User: The target is a fimbrial-type adhesion domain-containing protein from Pseudomonas, with this sequence: MKKTLIALGLAVAASTAHALPDSDTILFTGKVNGNTCSIEIVDPYSGATLNPIVLPEAEASKLTGAIDKESTPLGFGISITAGTGCDPTGKKGVVSFAGKDGPAGTGDALHALHPGSAAGVALAIKDNTGAIIPWGAESKEYDLNDTGESNMLFYANLRSTAAVVTAGPVNATIPFVFDLK

The starting design is a 92-residue minibinder: MKKVNNYMLPAEDGDETVFASVTESDDKGKLPEIEVMVFPPPSSPIELEVEFEEEDGDKIAKITLKFKDEDGEEKELELEINLDKKELRFLN

The two are predicted to dock like this:
Amino acid sequence: MKKTLIALGLAVAASTAHALPDSDTILFTGKVNGNTCSIEIVDPYSGATLNPIVLPEAEASKLTGAIDKESTPLGFGISITAGTGCDPTGKKGVVSFAGKDGPAGTGDALHALHPGSAAGVALAIKDNTGAIIPWGAESKEYDLNDTGESNMLFYANLRSTAAVVTAGPVNATIPFVFDLK
Amino acid sequence: MKKVNNYMLPAEDGDETVFASVTESDDKGKLPEIEVMVFPPPSSPIELEVEFEEEDGDKIAKITLKFKDEDGEEKELELEINLDKKELRFLN
């Protein structure tokens, strides 16, 4: 038996394209309505597979002090590929996100983190204009490429829900639904 | 035919991070549509000006963003997207 760690590990190990990271994670789980579009979470700039995502490190001290303070956003893409059963021509894409731990924050617009995560923050998901897509609501309509892959750009960041933010991991599972309209 | 490309230019020391989405069409005479987001969020709407040029056979979008930053100070960012190489950069 050889497992040569490549030893080591360093990191390496992460040599498989989909090894889980050692840090906090946000896992997206996707569903498509009424079509057989292939759907994937990607780096919106390179197209490389990206799921789970990891937000840029945020300091609790920069989020504490008031509700609605925000951390640096991470862009992520939801990619669909045109093909048999998936014809985006003349249609738009819409996505809704509903984090499994329920809504949080003002107006129930944010996504609560898993228990044991940092306190006083929740996850915001935004469209490509930076507008928050509320928990359970449909996004704006996205233009799609008529052929090949279309990468719909979204952002994720932390938004404070209390004046005091307590450091901790940032873990969430975010079901989403894609629809061609 | 539409084609959408996304771009991100991370902040340099103390500056804003800029994100852009560009939609192009095959339709003759149609210019690309550009949507921009800036972080930290500005305290004013973003005034967006775009000029399209050609450099060395590449299509170029030159973008000027004017806004008040989160402290209310006036900012002007000049950016360039090379639409053929798919690159976004500051113009200083």

What is the site like?

Advisor: It spans target strand residues, including Leu153, Phe154 and Tyr155, and loops carrying Tyr45, Glu70 to Pro73, Asn128 to Gly130 and Asp143 to Asp146. All structures and binding effects here are predicted from modelled interfaces, not measured.

User: Would you expect K3T+F19M to loosen the binder's hold on the target?

Advisor: Yes, it is predicted to loosen. The binder loses a positive charge in a loop and an aromatic ring on strand 2. Neither the start nor this variant docks reliably, so contacts cannot explain the result.

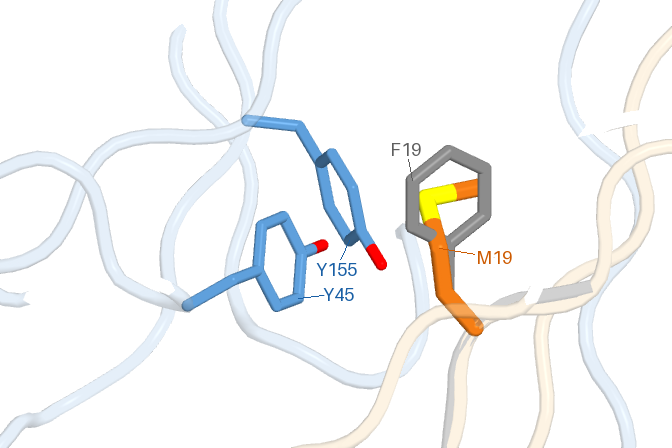
F19M near target Tyr45 and Tyr155, with the old side chain gray, the new one orange and target residues blue. Throughout, dashed lines are the polar contacts of just the one model drawn; the description keeps to bonds found in a majority of the models.

User: Up, down or flat: binding after V4S+F39Y?

Advisor: Down, in the prediction. Serine makes a position on binder strand 1 polar, and tyrosine adds a hydroxyl to the ring on strand 3. There is still no dependable pose to interpret.

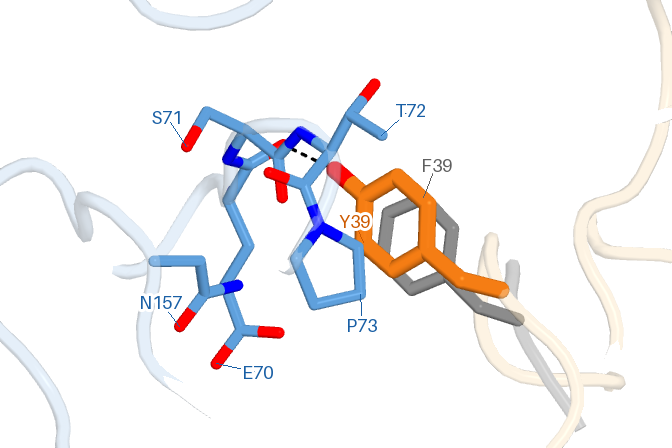
F39Y with target Glu70 to Pro73 and Asn157.

User: Were the binder to carry F39H, how would it fare?

Advisor: Likely worse than the start. Histidine offers a smaller ring that can form hydrogen bonds, but the binder's placement remains uncertain.

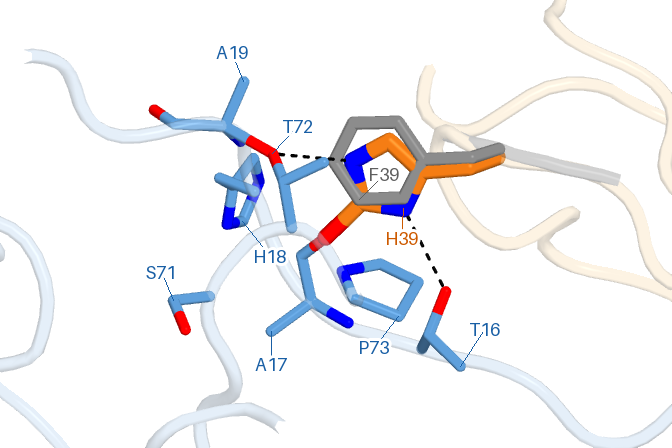
F39H with target Thr16 to Ala19 and Ser71 to Pro73.

User: Summarise the binding consequence of Y7T+F39R.

Advisor: Reduced binding is predicted. Aromatic residues on binder strands 1 and 3 give way to a small polar side chain and a long, positive one, and no convincing interface appears.

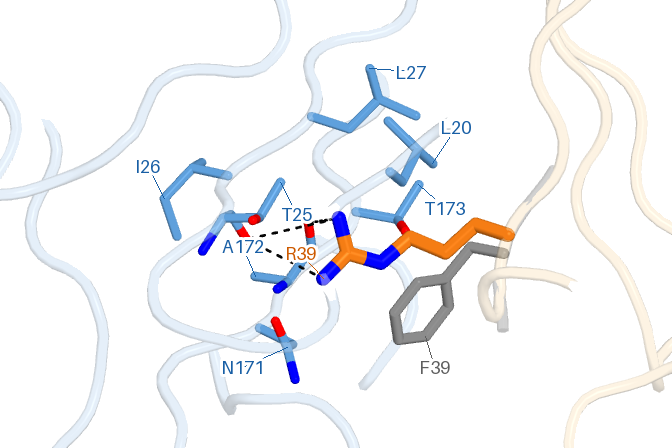
F39R with target Leu20, Thr25 to Leu27 and Asn171 to Thr173.

User: Would the binder bind better or worse after T23I+M37V?

Advisor: Worse, according to the model. Isoleucine on strand 2 and valine on strand 3 are branched residues that generally suit strands, yet the binder finds no settled position on the target.

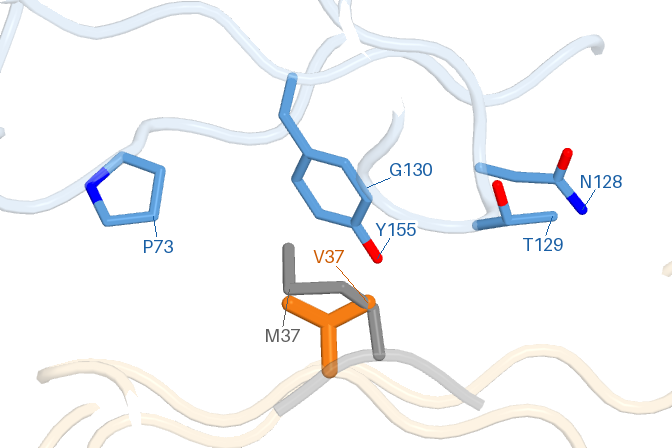
M37V with target Pro73, Asn128 to Gly130 and Tyr155.

User: Would you expect M1H+F19I to weaken the hold?

Advisor: Yes, a weaker hold is expected, again without a trustworthy pose. Both trials that remove binder Phe19 fare worse, but each includes another substitution, so the ring's loss cannot be singled out.

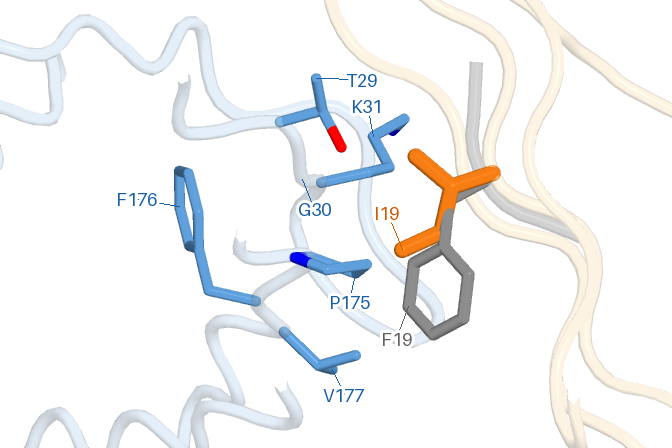
F19I with target Thr29 to Lys31 and Pro175 to Val177.

User: Is binding up, down or flat after N6D+P41R?

Advisor: Down, as computed. The binder gains a negative charge on strand 1 and trades a rigid loop proline for a flexible arginine. The docking is too uncertain to supply a reason, and the start remains the working design.

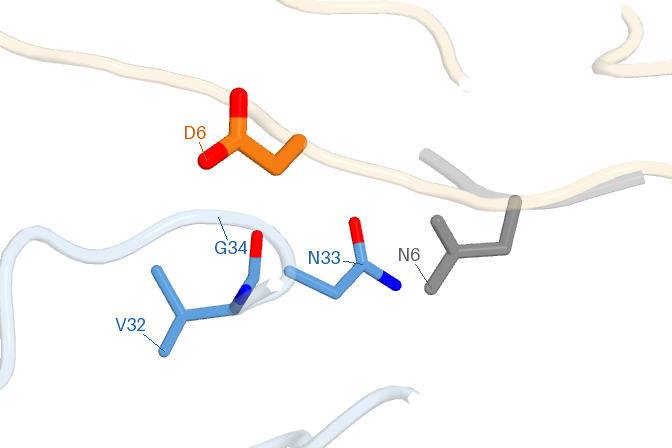
N6D with target Val32, Asn33 and Gly34.

User: How would a binder carrying E35H+F39H fare against the working design?

Advisor: Likely far better, and the model now places it with confidence. Both histidines sit on binder strand 3. His35 rests against target Thr129, while His39 lies along target Ser71, Thr72 and Pro73 and hydrogen-bonds to Thr72. Compact polar rings plausibly suit these hydroxyl-bearing loops.

F39H alone fares worse than the start, so E35H makes the difference when His39 is present. Whether E35H would suffice alone is untested. Both substitutions enter the working design.

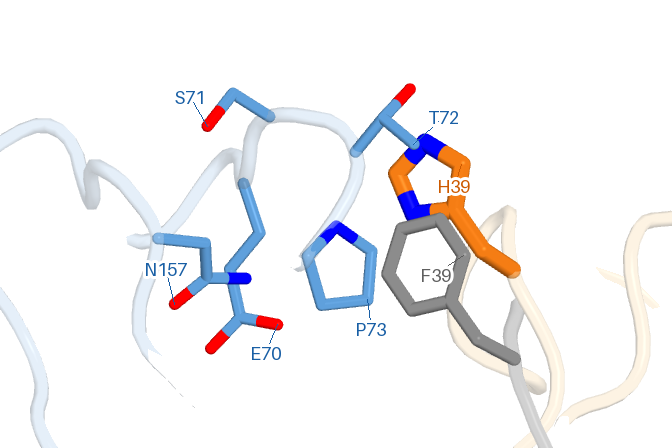
F39H with target Glu70 to Pro73 and Asn157.

User: What is the binding consequence of L9I+H39M?

Advisor: Greatly reduced binding is predicted. Beforehand, binder Leu9 on strand 1 touches target Tyr45 and His39 engages the target's Thr72 loop; afterwards, no reliable pose remains. Methionine cannot reproduce histidine's hydrogen bonding, which may matter, though the altered branching at position 9 could also contribute.

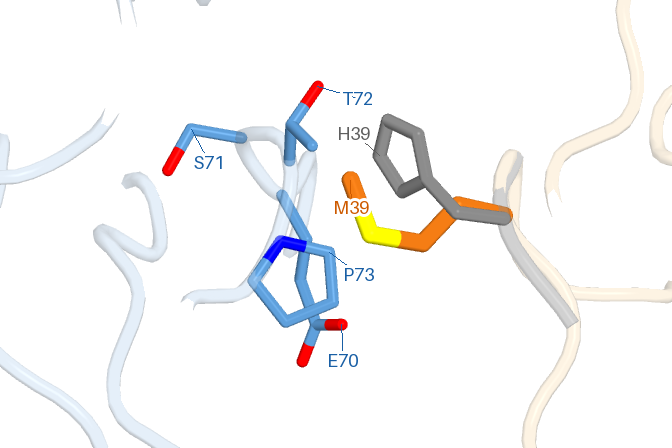
H39M with target Glu70 to Pro73, the variant overlaid on the earlier pose.

User: Would binding be better or worse after H35Y?

Advisor: Far worse, the model suggests. Binder His35 leans on target Thr129, and with tyrosine there the whole placement becomes uncertain. This single substitution shows that not just any aromatic ring will do. Tyrosine may be too long for the spot, or may miss something histidine's ring nitrogens provide.

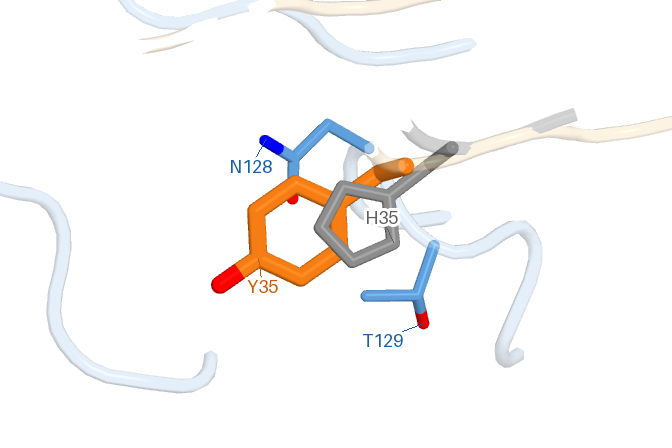
H35Y with target Asn128 and Thr129.

User: Would you expect K3M+S21E to loosen the hold?

Advisor: Yes, the predicted hold loosens. On binder strand 2, Glu21 keeps the hydrogen bond that serine makes to target Asn128 and adds packing against Asn128 and Leu153. In the binder's opening loop, Met3 loses lysine's faint contact with target Asn145.

Elsewhere, binder His35 leaves target Thr129, and binder Lys2 loses its backbone hydrogen bond to target Asp146, though it also escapes the like charge of target Lys92. The losses may outweigh the local gains, and the working design stays as it is.

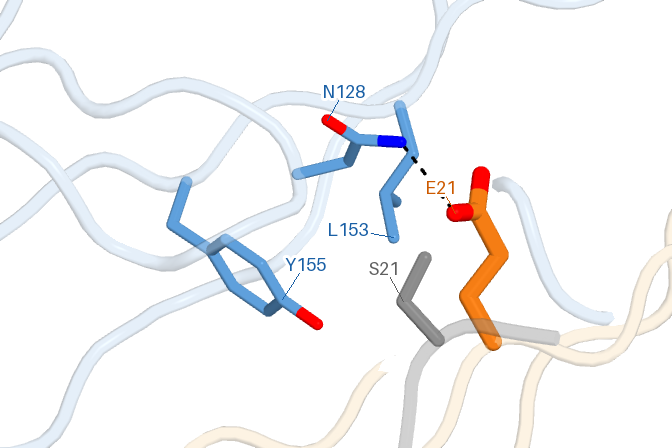
S21E with target Asn128, Leu153 and Tyr155.

User: Up, down or flat after E12Y+H39L?

Advisor: Sharply down in the prediction, with no settled pose left. Binder Glu12 on strand 1 has no lasting target contact to lose, whereas leucine at position 39 cannot make histidine's side-chain hydrogen bond to target Thr72. That points toward His39, although both trials replacing it carry a second substitution.

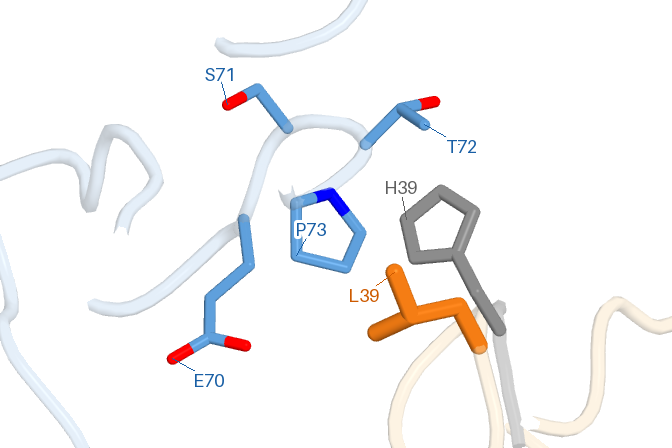
H39L with target Glu70 to Pro73.

User: Were the binder to carry V4I+P10E, how would it compare?

Advisor: Likely better than the working design. Both positions lie on binder strand 1. Ile4 keeps valine's backbone hydrogen bond to target Asn145 and, one carbon larger, also packs against Asp143. Glu10 replaces proline's packing on target Tyr45 with a hydrogen bond to it.

Binder Met8 also gains contact with target Phe154. Binder Lys2 is no longer close to the like-charged target Lys92, but gives up its salt bridge to Asp143 and its backbone bond to Asp146. The strand may be seated better overall, though neither substitution can take sole credit. Both are carried forward.

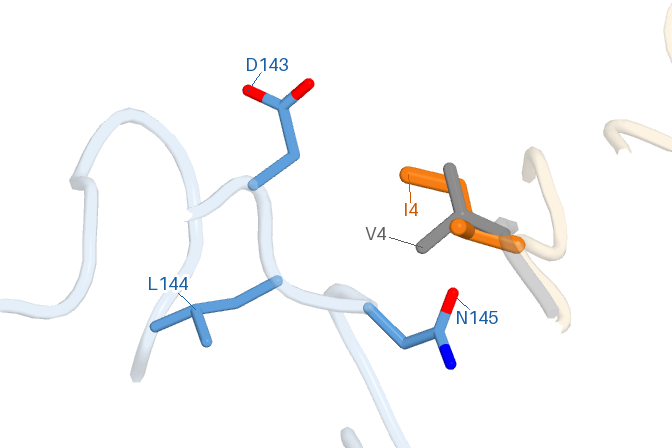
V4I with target Asp143, Leu144 and Asn145.

User: Summarise what E10L does to binding.

Advisor: Enhanced binding is predicted. Binder Leu10 packs against target Tyr45 in place of glutamate's hydrogen bond. Covering the aromatic ring with a nonpolar side chain is probably worth more than a bond from a charged group that must shed water to make it. Leu10 joins the working design.

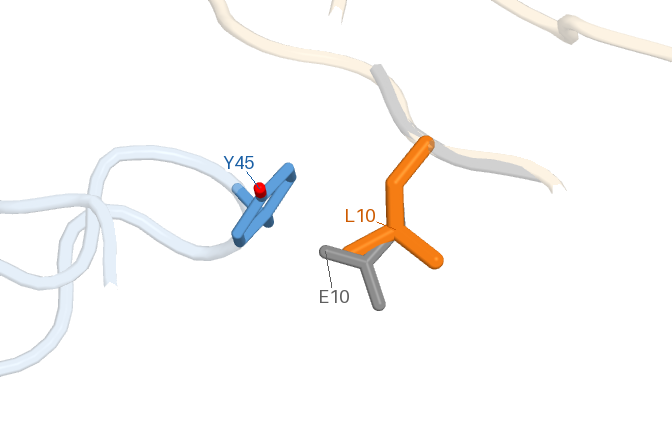
E10L with target Tyr45, the old binder overlaid on the new pose.

User: Would the binder bind better or worse after K2R+L9N?

Advisor: Far worse, by the prediction. Binder Lys2 only grazes target Asp143 to Asn145, whereas Arg2 hydrogen-bonds to the backbones of target Pro88, Lys91 and Leu144. It also meets target Asp146 through packing, a salt bridge and a backbone hydrogen bond. Binder Asn9 presses against target Tyr45, which leucine merely brushes in the working design.

However, the pose shifts, separating binder Met8 from target Phe154 and binder Leu10 from target Tyr45. The new polar contacts seem to cost more valuable nonpolar packing, and neither substitution is kept.

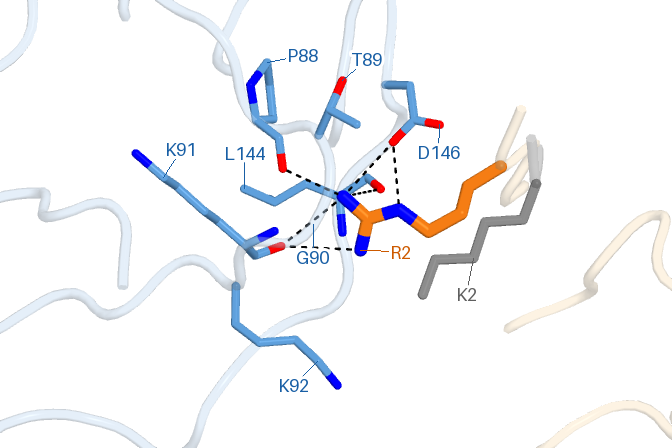
K2R with target Pro88 to Lys92, Leu144 and Asp146.

User: Which design is best overall?

Advisor: The one carrying V4I+P10L+E35H+F39H. It has a confidently modelled interface and is predicted to bind far better than the start: MKKINNYMLLAEDGDETVFASVTESDDKGKLPEIHVMVHPPPSSPIELEVEFEEEDGDKIAKITLKFKDEDGEEKELELEINLDKKELRFLN

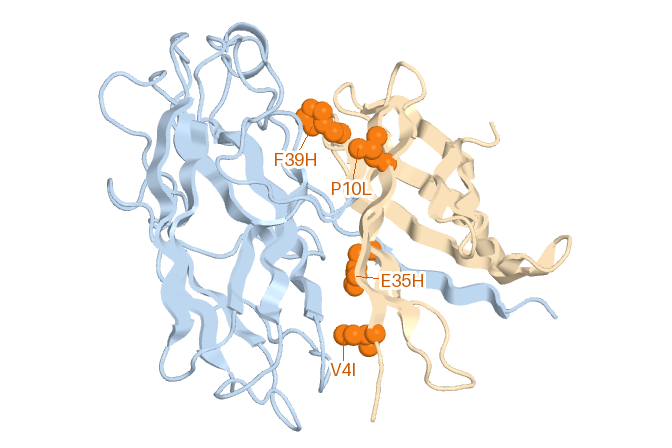
The final complex, with the target pale blue, the binder pale orange and side chains that differ from the start as orange spheres.

User: What does this target want from a binder?

Advisor: The predictions favor nonpolar packing supported by compact polar contacts. Binder Met8 lies against target Pro44, Tyr45, Gly75 and Leu153 to Tyr155, while binder Phe19 and Met37 cover target Pro73 and Tyr155. Hydrophobic side chains appear suited to all three positions, though no trial isolates them. At binder position 10, leucine is favored over glutamate against target Tyr45.

For the target loops around Thr129 and Thr72, the predictions favor histidines at binder positions 35 and 39 together. Binder Ile4 adds packing on target Asp143 and a backbone bond to Asn145, while the binder's small polar Asn6 and Ser21 hydrogen-bond to the target's Asn151 backbone and Asn128, respectively.

The predictions disfavor tyrosine at position 35 and, on evidence from paired substitutions, swapping His39 for methionine or leucine. They also disfavor adding contacts at positions 2 or 21 when existing packing elsewhere is lost in the exchange.